The target is the iron-sulfur cluster insertion protein ErpA from Buchnera aphidicola.

Target sequence: MYNIKLTKNSIKKILKITNKKLYFRIYIIGGGCNGFKYNFKIEKKIKKNDIIIKKNNIKMLIDHISIKYIKNGKIDYLENLEGSKFVVNNPNAKTTCSCGISFST

Starting antibody Fv, with heavy (HC) and light (LC) chains each numbered sequentially: VH: EVQLVQSGAEVKKPGASVKVSCKASGFEIEFYAMHWVRQRPGQGLEWIGWIHKEAEYTMFDPKFQGKARITVDASISTAYLELSRLRSDDTAVYYCSRVGGEYWGQGTLVTVSS VL: AVVMTQTPLSLPVTLGQPASISCKSSQSLLNDDGFTLLNWFQQRPGQSPKRLIYLVSKRVSGVPDRFSGSGSGTDFTLKISRVEAEDLGVYYCWQDFSDEDTFGQGTKLEIK

The predicted pose of the binder on its target:
């Protein structure tokens, strides 16, 4: 286990949007303000480099590179007047961009 | 705590088959792509294929299509490589590896000789 | 299939001196997320391979900082700033961009 935690808000939202059939992908992309940023999407298919993590009736897909930056993190779903989004809170991240989804290593 | 332990060395005659095992501990094998790689004497690494048991996907290098079979028995946390119609140039050390290449089995020497 | 070509295939070295290994891919290894999926592996005599470098230049935890990777496009380089005895062995570049993984031929690092 990579010790990934899900908040109650994130579990509720993920279960709704995946309808227990689809995968929830968590991944990094280059080009955030500090080098990397987290991104999220719903997937139907698994890729060769994916690791499947099952928790709280959710199937998460995380590629073997992204997992290095997501492990030991907490996935949350924030709702406020400006909108709603998934975020990753990772105790190993050095900085967080003002958008709340970028980090540096 | 993650370990991959392979079955012991094999000696086979040309035309025979071999089945090499790779037992995983410290993780649930069905949720990771498992790779097989070989190394012939004095040569570099050759990728054979991968299996992702949960995804029900298997992929092979074209050189091994129809010669190799890769399976996973999740109930005993074991991946298998089966090679058929062995030839002397199939003599090699065969490795299993988990996706990402951070964990490798110790290798299994398969010797094919008459 | 993506062809990976390493040069040199044999690299005689003197301990304490730098070493440089080249790898060229037949096509770009850049994925849609902005990452170039090029790895470097080390295989010491009698041992299983281990990954040293991922994403062209990122060292795996525990890999000494004398190892560095660089490159862009289709041209990649592994450098060892000061070769130590424990560094002897064979080095492979490895791409996992395509569905079929491919390796370079290997570069044997050995005492001159």
């Amino acid at each position: 286990m990579y010790n990934i935690k899900l908040t109650k808000n994130s579990i509720k939202k993920i279960l709704k949007i995946t309808n227990k059939k689809l995968y929830f992908r968590i991944y990094i992309i280059g080009g955030g303000c500090n080098g990397f940023k987290y991104n999220f999407k719903i997937e139907k298919k698994i890729k060769k480099n994916d690791i499947i993590i099952k928790k709280n009736n959710i199937k998460m897909l995380i590629d073997h590179i992204s997992i290095k930056y997501i492990k030991n993190g907490k996935i949350d779903y924030l709702e406020n007047l400006e909108g709603s989004k998934f975020v990753v809170n990772n105790p190993n991240a050095k900085t967080t961009c003002s958008c709340g989804i970028s980090f540096s290593t | 705590e993650v370990q991959l332990v392979q079955s012991g060395a094999e000696v086979k005659k040309p035309g025979a088959s071999v089945k090499v095992s790779c037992k995983a501990s410290g993780f649930e094998i069905e949720f990771y792509a498992m790779h097989w790689v070989r190394q012939r004497p004095g040569q570099g690494l050759e990728w054979i294929g991968w299996i992702h048991k949960e995804a029900e996907y298997t992929m092979f290098d074209p050189k091994f299509q129809g010669k190799a079979r890769i399976t996973v028995d999740a109930s005993i946390s074991t991946a298998y490589l089966e090679l058929s119609r062995l030839r002397s140039d199939d003599t090699a050390v065969y490795y299993c590896s988990r996706v990402g290449g951070e964990y490798w089995g110790q290798g299994t020497l398969v010797t094919v000789s008459s | 299939a993506v062809v990976m070509t390493q040069t040199p295939l044999s690299l005689p070295v003197t301990l304490g001196q730098p070493a440089s290994i080249s790898c060229k891919s037949s096509q770009s290894l850049l994925n849609d997320d902005g990452f170039t999926l090029l790895n470097w592996f080390q295989q010491r005599p009698g041992q299983s391979p281990k990954r040293l470098i991922y994403l062209v230049s990122k060292r795996v935890s525990g890999v000494p900082d004398r190892f560095s990777g660089s490159g862009s496009g289709t041209d990649f380089t592994l450098k060892i700033s000061r070769v130590e005895a424990e560094d002897l062995g064979v080095y492979y570049c490895w791409q996992d961009f395509s569905d079929e993984d491919t390796f370079g031929q290997g570069t044997k690092l050995e005492i001159k």

All structures and binding effects here are computed, and only experiments could confirm them.

The first mutant is HC W50→D + HC E54→L + LC F35→V. HC W50 packs on target K48, HC E54 touches target I52 and salt-bridges to K59, and LC F35 covers target I28, I29, G30 and F36. Predicted affinity is about unchanged, so the starting design remains the current lead. HC D50 pairs with target K48, HC L54 keeps only I52, and LC V35 only F36. The new salt bridge may offset the losses.

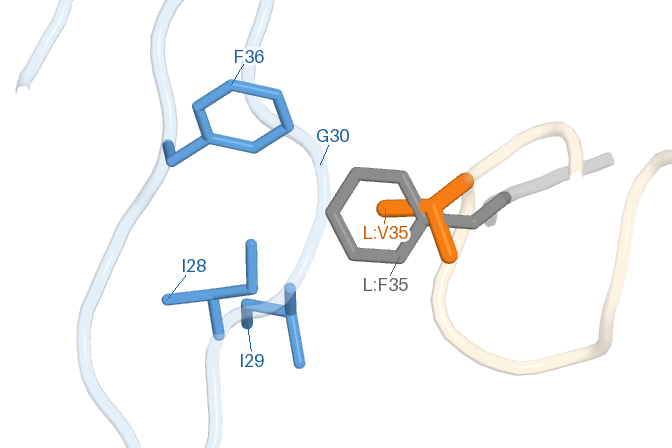
LC F35→V beside target I28, I29, G30 and F36, with the old side chain gray, the new one orange and the target blue. The close-ups each come from a single predicted structure, whose polar contacts are dashed; the discussion ignores those that don't recur across predictions.

Next comes HC H52→L + HC E54→Y. HC H52 packs on target I46 and I52 and hydrogen-bonds to the D50 backbone, close to HC E54's bridge with target K59. Introducing the pair is predicted to raise binding, and it becomes the current lead. Both polar contacts go, but HC L52 keeps the two isoleucines, while HC Y54 lies against target I52, K54 and K59. This patch seems to reward packing, which lysine's long hydrocarbon stem can also provide.

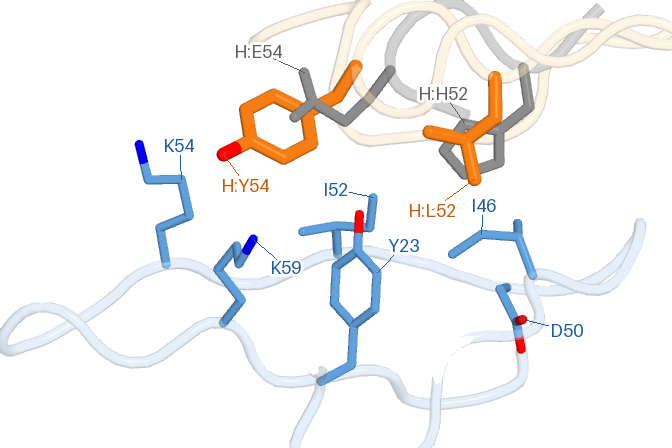
HC E54→Y + HC H52→L with target Y23, I46, D50, I52, K54 and K59.

In HC A33→I + HC L52→F + LC K58→P, the leucine rests on target I46 and I52, while the alanine only grazes K48 and D50, and the lysine F36 and Y69. Carrying these swaps, the binder is expected to attach about as firmly, and the lead stays. HC I33 reaches target K48 and HC F52 adds D50, but HC W50 loses target I46 and K47. The added bulk appears merely to redistribute contacts.

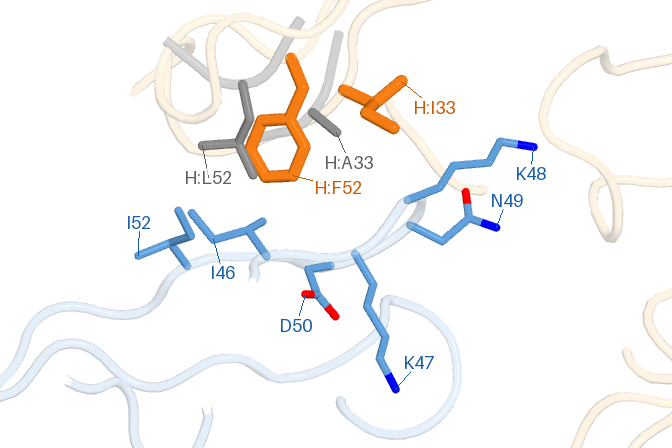
HC L52→F + HC A33→I with target I46, K47, K48, N49, D50 and I52.

LC D33→R + LC S98→D + LC E100→Y shifts attention to the light chain. LC D33 packs on target Y27 and I29 and bonds backbone to backbone with G30. LC S98 makes a backbone hydrogen bond with target K48, and LC E100 has no stable contact. Predicted affinity rises, making this the current lead. LC R33 keeps the old contacts and adds a salt bridge to target D63, despite positive R25 and K47 nearby. The other swaps add no contacts, so the bridge is a plausible but unisolated cause.

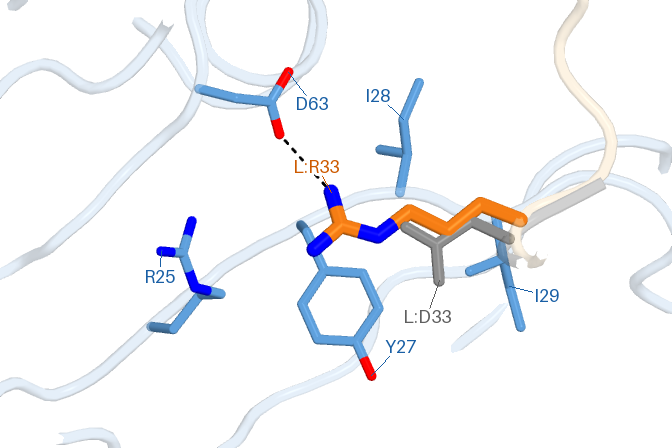
LC D33→R with target R25, Y27, I28, I29 and D63.

HC Y32→F + LC F97→Y removes a hydroxyl from a ring packed on target Y2 and I51 and adds one to a ring that skims K48. The modelled variant seems no different as a binder and is set aside. HC F32 also touches target M1, while LC Y97 stays peripheral. Neither hydroxyl appears to matter much here.

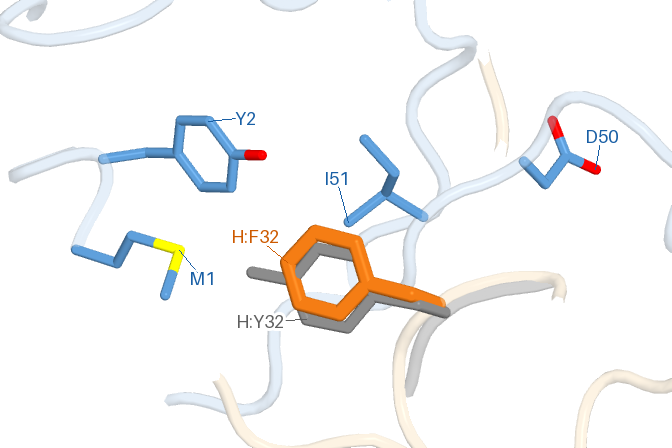
HC Y32→F with target M1, Y2, D50 and I51.

HC Y32→F + HC L52→N + LC D101→Y repeats that heavy-chain swap, also replacing the leucine on target I46 and I52 and the aspartate bridged to K48. Predicted affinity worsens, and the lead stands. HC N52 loses target I52, and LC Y101 trades the salt bridge for a hydrogen bond to N49. Since HC F32 was tolerated before, the likelier costs are a polar amide beside isoleucines and the missing charge partner for target K48.

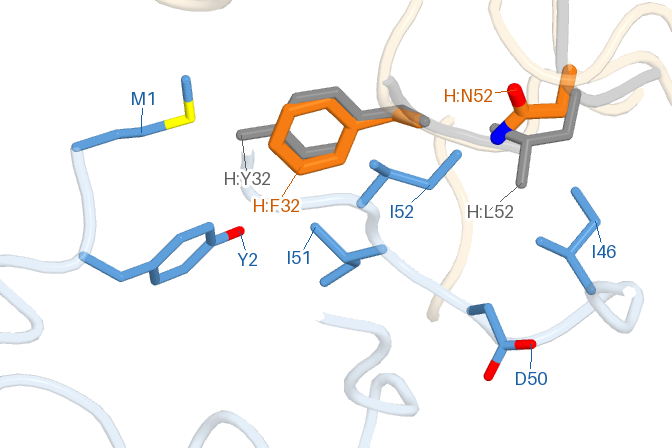
HC Y32→F + HC L52→N with target M1, Y2, I46, D50, I51 and I52.

With HC A33→S + HC Y57→K, the alanine has a backbone-to-backbone bond with target D50, and the tyrosine has no lasting contact. These swaps are predicted to strengthen binding and give a new current lead. HC S33 hydrogen-bonds to the target K48 backbone, which HC H35 releases, and HC K57 stays free. Nearby, HC Y32 gains a hydrogen bond to target Y2, and HC Y54 reaches Y23 and I46. A small polar residue may help these loops settle, though neither swap is tested alone.

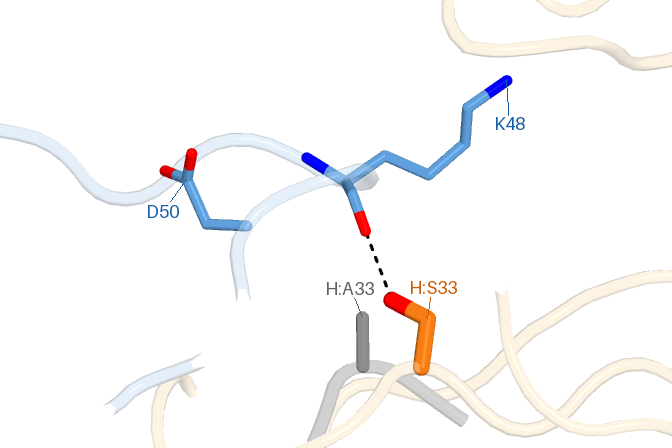
HC A33→S with target K48 and D50.

HC Y32→W + HC G100→H + LC Y54→W enlarges three residues. HC Y32 packs on target Y2 and I51 and hydrogen-bonds to Y2, HC G100 brushes H64, and LC Y54 packs on target I65 and K68 and hydrogen-bonds to Y69. The binder is expected to attach less firmly, so the swaps are dropped. Both tryptophans keep the packing without the hydrogen bonds, and HC H100 gains nothing. HC S33 and HC V99 also lose target K48 and N49, respectively, hinting that bulk disturbs the fit.

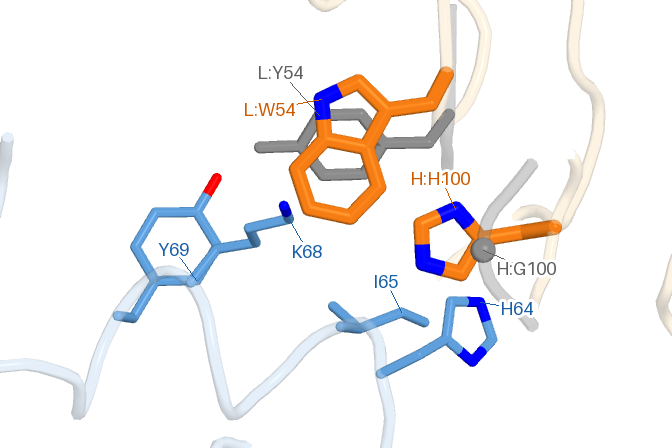
LC Y54→W + HC G100→H with target H64, I65, K68 and Y69.

HC Y32→F + HC W50→D + LC Y54→W revisits the tyrosines bonded to target Y2 and Y69, along with the tryptophan on K48. Computed affinity holds about steady, as does the lead. Both hydrogen bonds vanish again, but HC F32 adds packing on target M1, LC W54 packs on Y69, and HC D50 bridges to K48. Those bonds therefore look replaceable, pointing to HC W32 or HC H100 as the previous mutant's likelier problem.

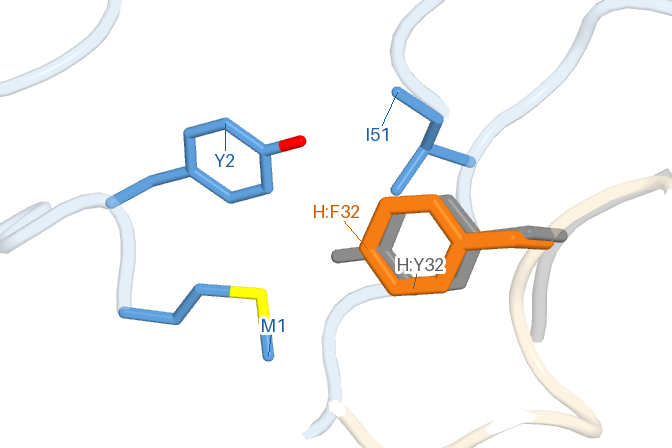
HC Y32→F with target M1, Y2 and I51.

In HC G26→Y + HC V99→P + LC K58→D, the glycine is only fleetingly near target M1, the valine packs on N49 and H64, and the lysine now rests on F36. The model suggests a weaker binder, which is not kept. HC Y26 finds no partner, HC P99 loses target N49, and LC D58 leaves F36. LC Y54 also loses its bond to target Y69. Proline may distort the central HC loop, but the swaps' effects cannot be separated.

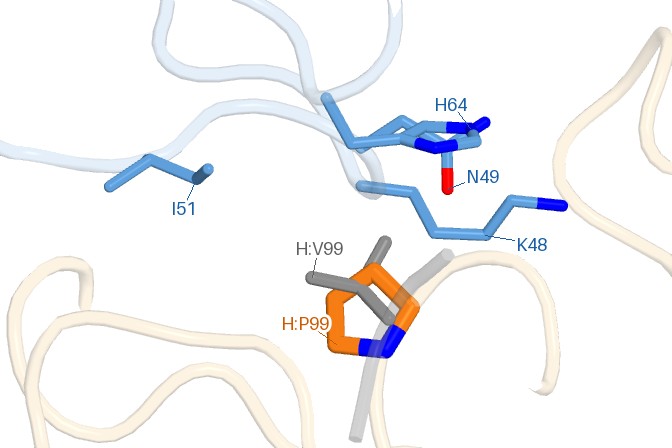
HC V99→P with target K48, N49, I51 and H64.

HC W50→Q + HC Y54→I replaces the ring on target K48 and the ring that spans Y23, I46 and I52 while hydrogen-bonding to K59. Predicted affinity falls sharply, and the lead is retained. HC Q50 still packs on target K48 and bonds to its backbone, but HC I54 touches only I52. Losing the tyrosine's broad coverage is the likely cost. Leucine was tolerated there in the first mutant, but it replaced glutamate and had no such coverage to lose.

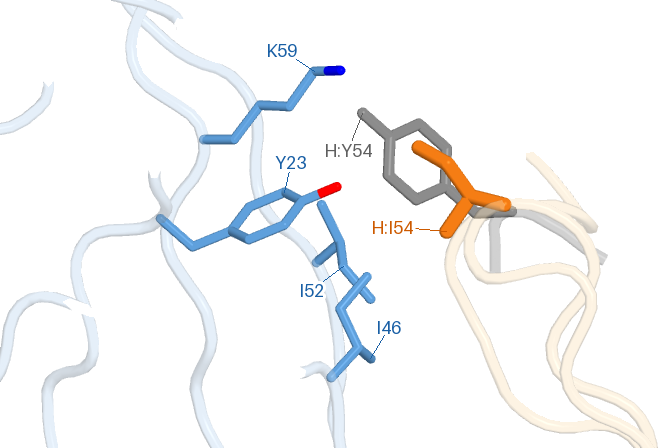
HC Y54→I with target Y23, I46, I52 and K59.

LC L55→F + LC D96→N alters a leucine on target I65 and an aspartate with a backbone hydrogen bond to N49 and another bond to H64. Introducing them is predicted to lower binding, so neither is carried forward. LC N96 keeps both bonds and LC F55 adds target I28, so the contacts do not explain the drop. The lost negative charge or the larger ring could be responsible.

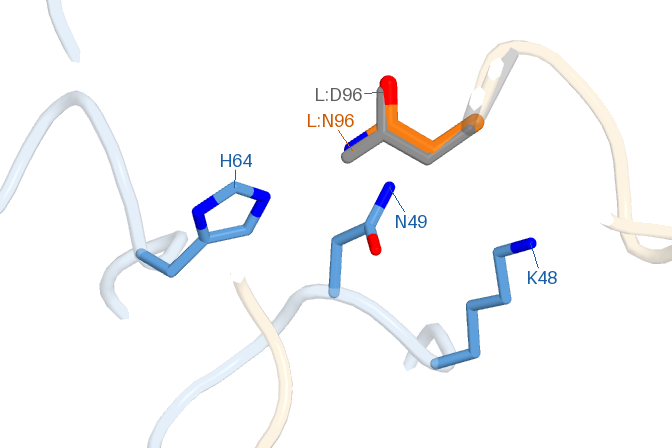
LC D96→N with target K48, N49 and H64.

HC G26→L + LC F35→V changes the glycine near target M1 and the phenylalanine covering I28, I29, G30 and F36. The binder is expected to hold with similar firmness, leaving the lead in place. HC L26 makes no stable contact, and LC V35 only skims the patch, while LC Y54 gains packing on target Y69. With valine tolerated twice, LC F35 seems less important than its contacts suggest.

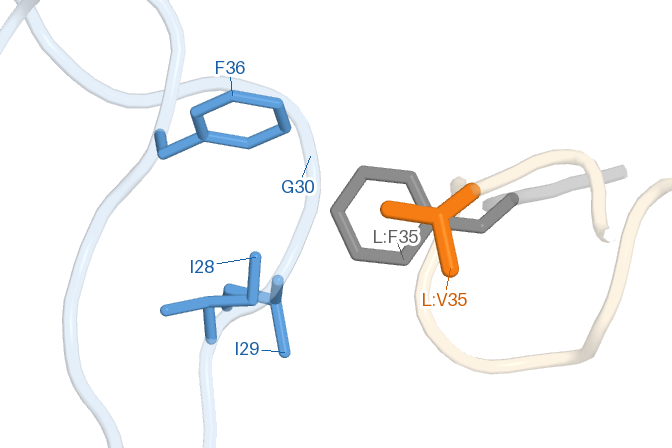
LC F35→V with target I28, I29, G30 and F36.

In HC F31→I + LC D96→H, the phenylalanine packs on target I52 and K54 and bonds backbone to backbone with I52, and the aspartate links to N49 and H64. Predicted affinity drops steeply, and the mutant is discarded. The model cannot place this binder reliably, so its new contacts are unknown. Either residue, or both, may be an anchor.

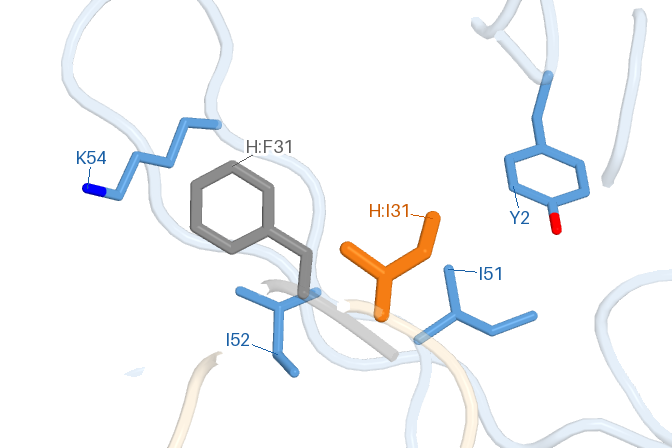
HC F31→I with target Y2, I51, I52 and K54.

HC L52→F + LC R33→K + LC D96→F replaces the leucine on target I52, the arginine bridged to D63 and the aspartate bonded to H64. This variant is modelled as a weaker binder and does not displace the lead. HC F52 broadens its packing, but LC K33 loses target D63 and I29, and LC F96 trades the H64 bond for packing on H64 and I65. HC F52 was tolerated earlier, so the light-chain swaps are more suspect. Lysine matches arginine's charge but lacks its reach and forked tip.

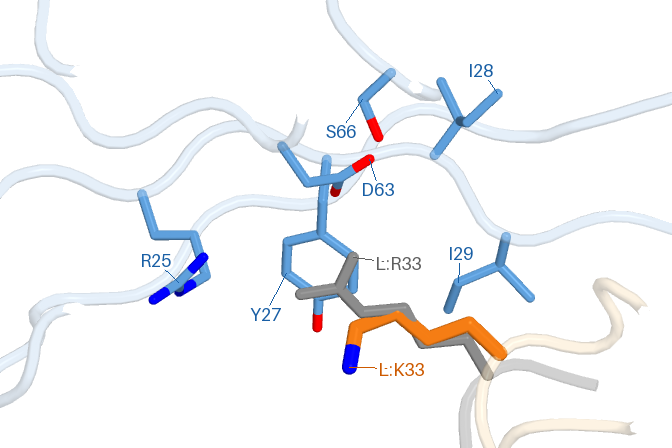
LC R33→K with target R25, Y27, I28, I29, D63 and S66.

The best design overall is the current lead, predicted to bind far better than the start. It carries HC A33→S + HC H52→L + HC E54→Y + HC Y57→K + LC D33→R + LC S98→D + LC E100→Y.

Final sequence: VH: EVQLVQSGAEVKKPGASVKVSCKASGFEIEFYSMHWVRQRPGQGLEWIGWILKYAEKTMFDPKFQGKARITVDASISTAYLELSRLRSDDTAVYYCSRVGGEYWGQGTLVTVSS VL: AVVMTQTPLSLPVTLGQPASISCKSSQSLLNDRGFTLLNWFQQRPGQSPKRLIYLVSKRVSGVPDRFSGSGSGTDFTLKISRVEAEDLGVYYCWQDFDDYDTFGQGTKLEIK

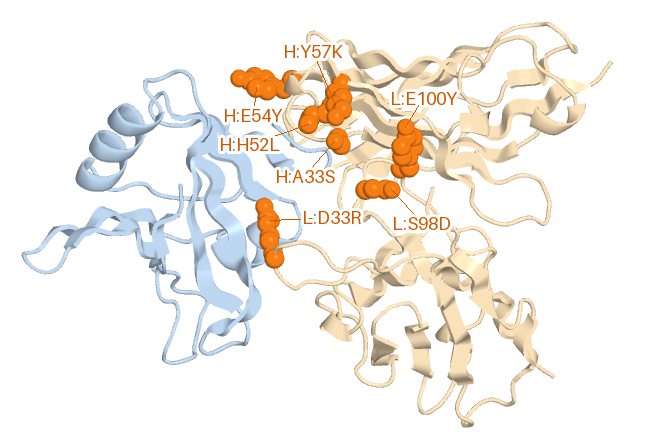
The final complex, with the target pale blue, the binder pale orange and side chains that differ from the start as orange spheres.

Against ErpA, the predictions favor packing around target I46 and I52, with aromatic rings at HC 31 and HC 54 and a hydrophobic residue at HC 52. Near target K48, they favor a small hydrogen-bonding residue at HC 33 and an aspartate at LC 101. They also favor arginine at LC 33 to reach target D63, and valine at HC 99 and aspartate at LC 96 beside target N49 and H64. Every mutant replacing that aspartate is predicted to bind worse.

There seems to be more freedom at HC 32 (tyrosine or phenylalanine), HC 50 (tryptophan or aspartate), LC 35 (phenylalanine or valine) and LC 54 (tyrosine or tryptophan). The predictions discourage shrinking HC Y54, making HC 52 polar, putting proline or added bulk at HC 99–100, and substituting lysine for LC R33. Because swaps always came in groups, each of these preferences remains an inference.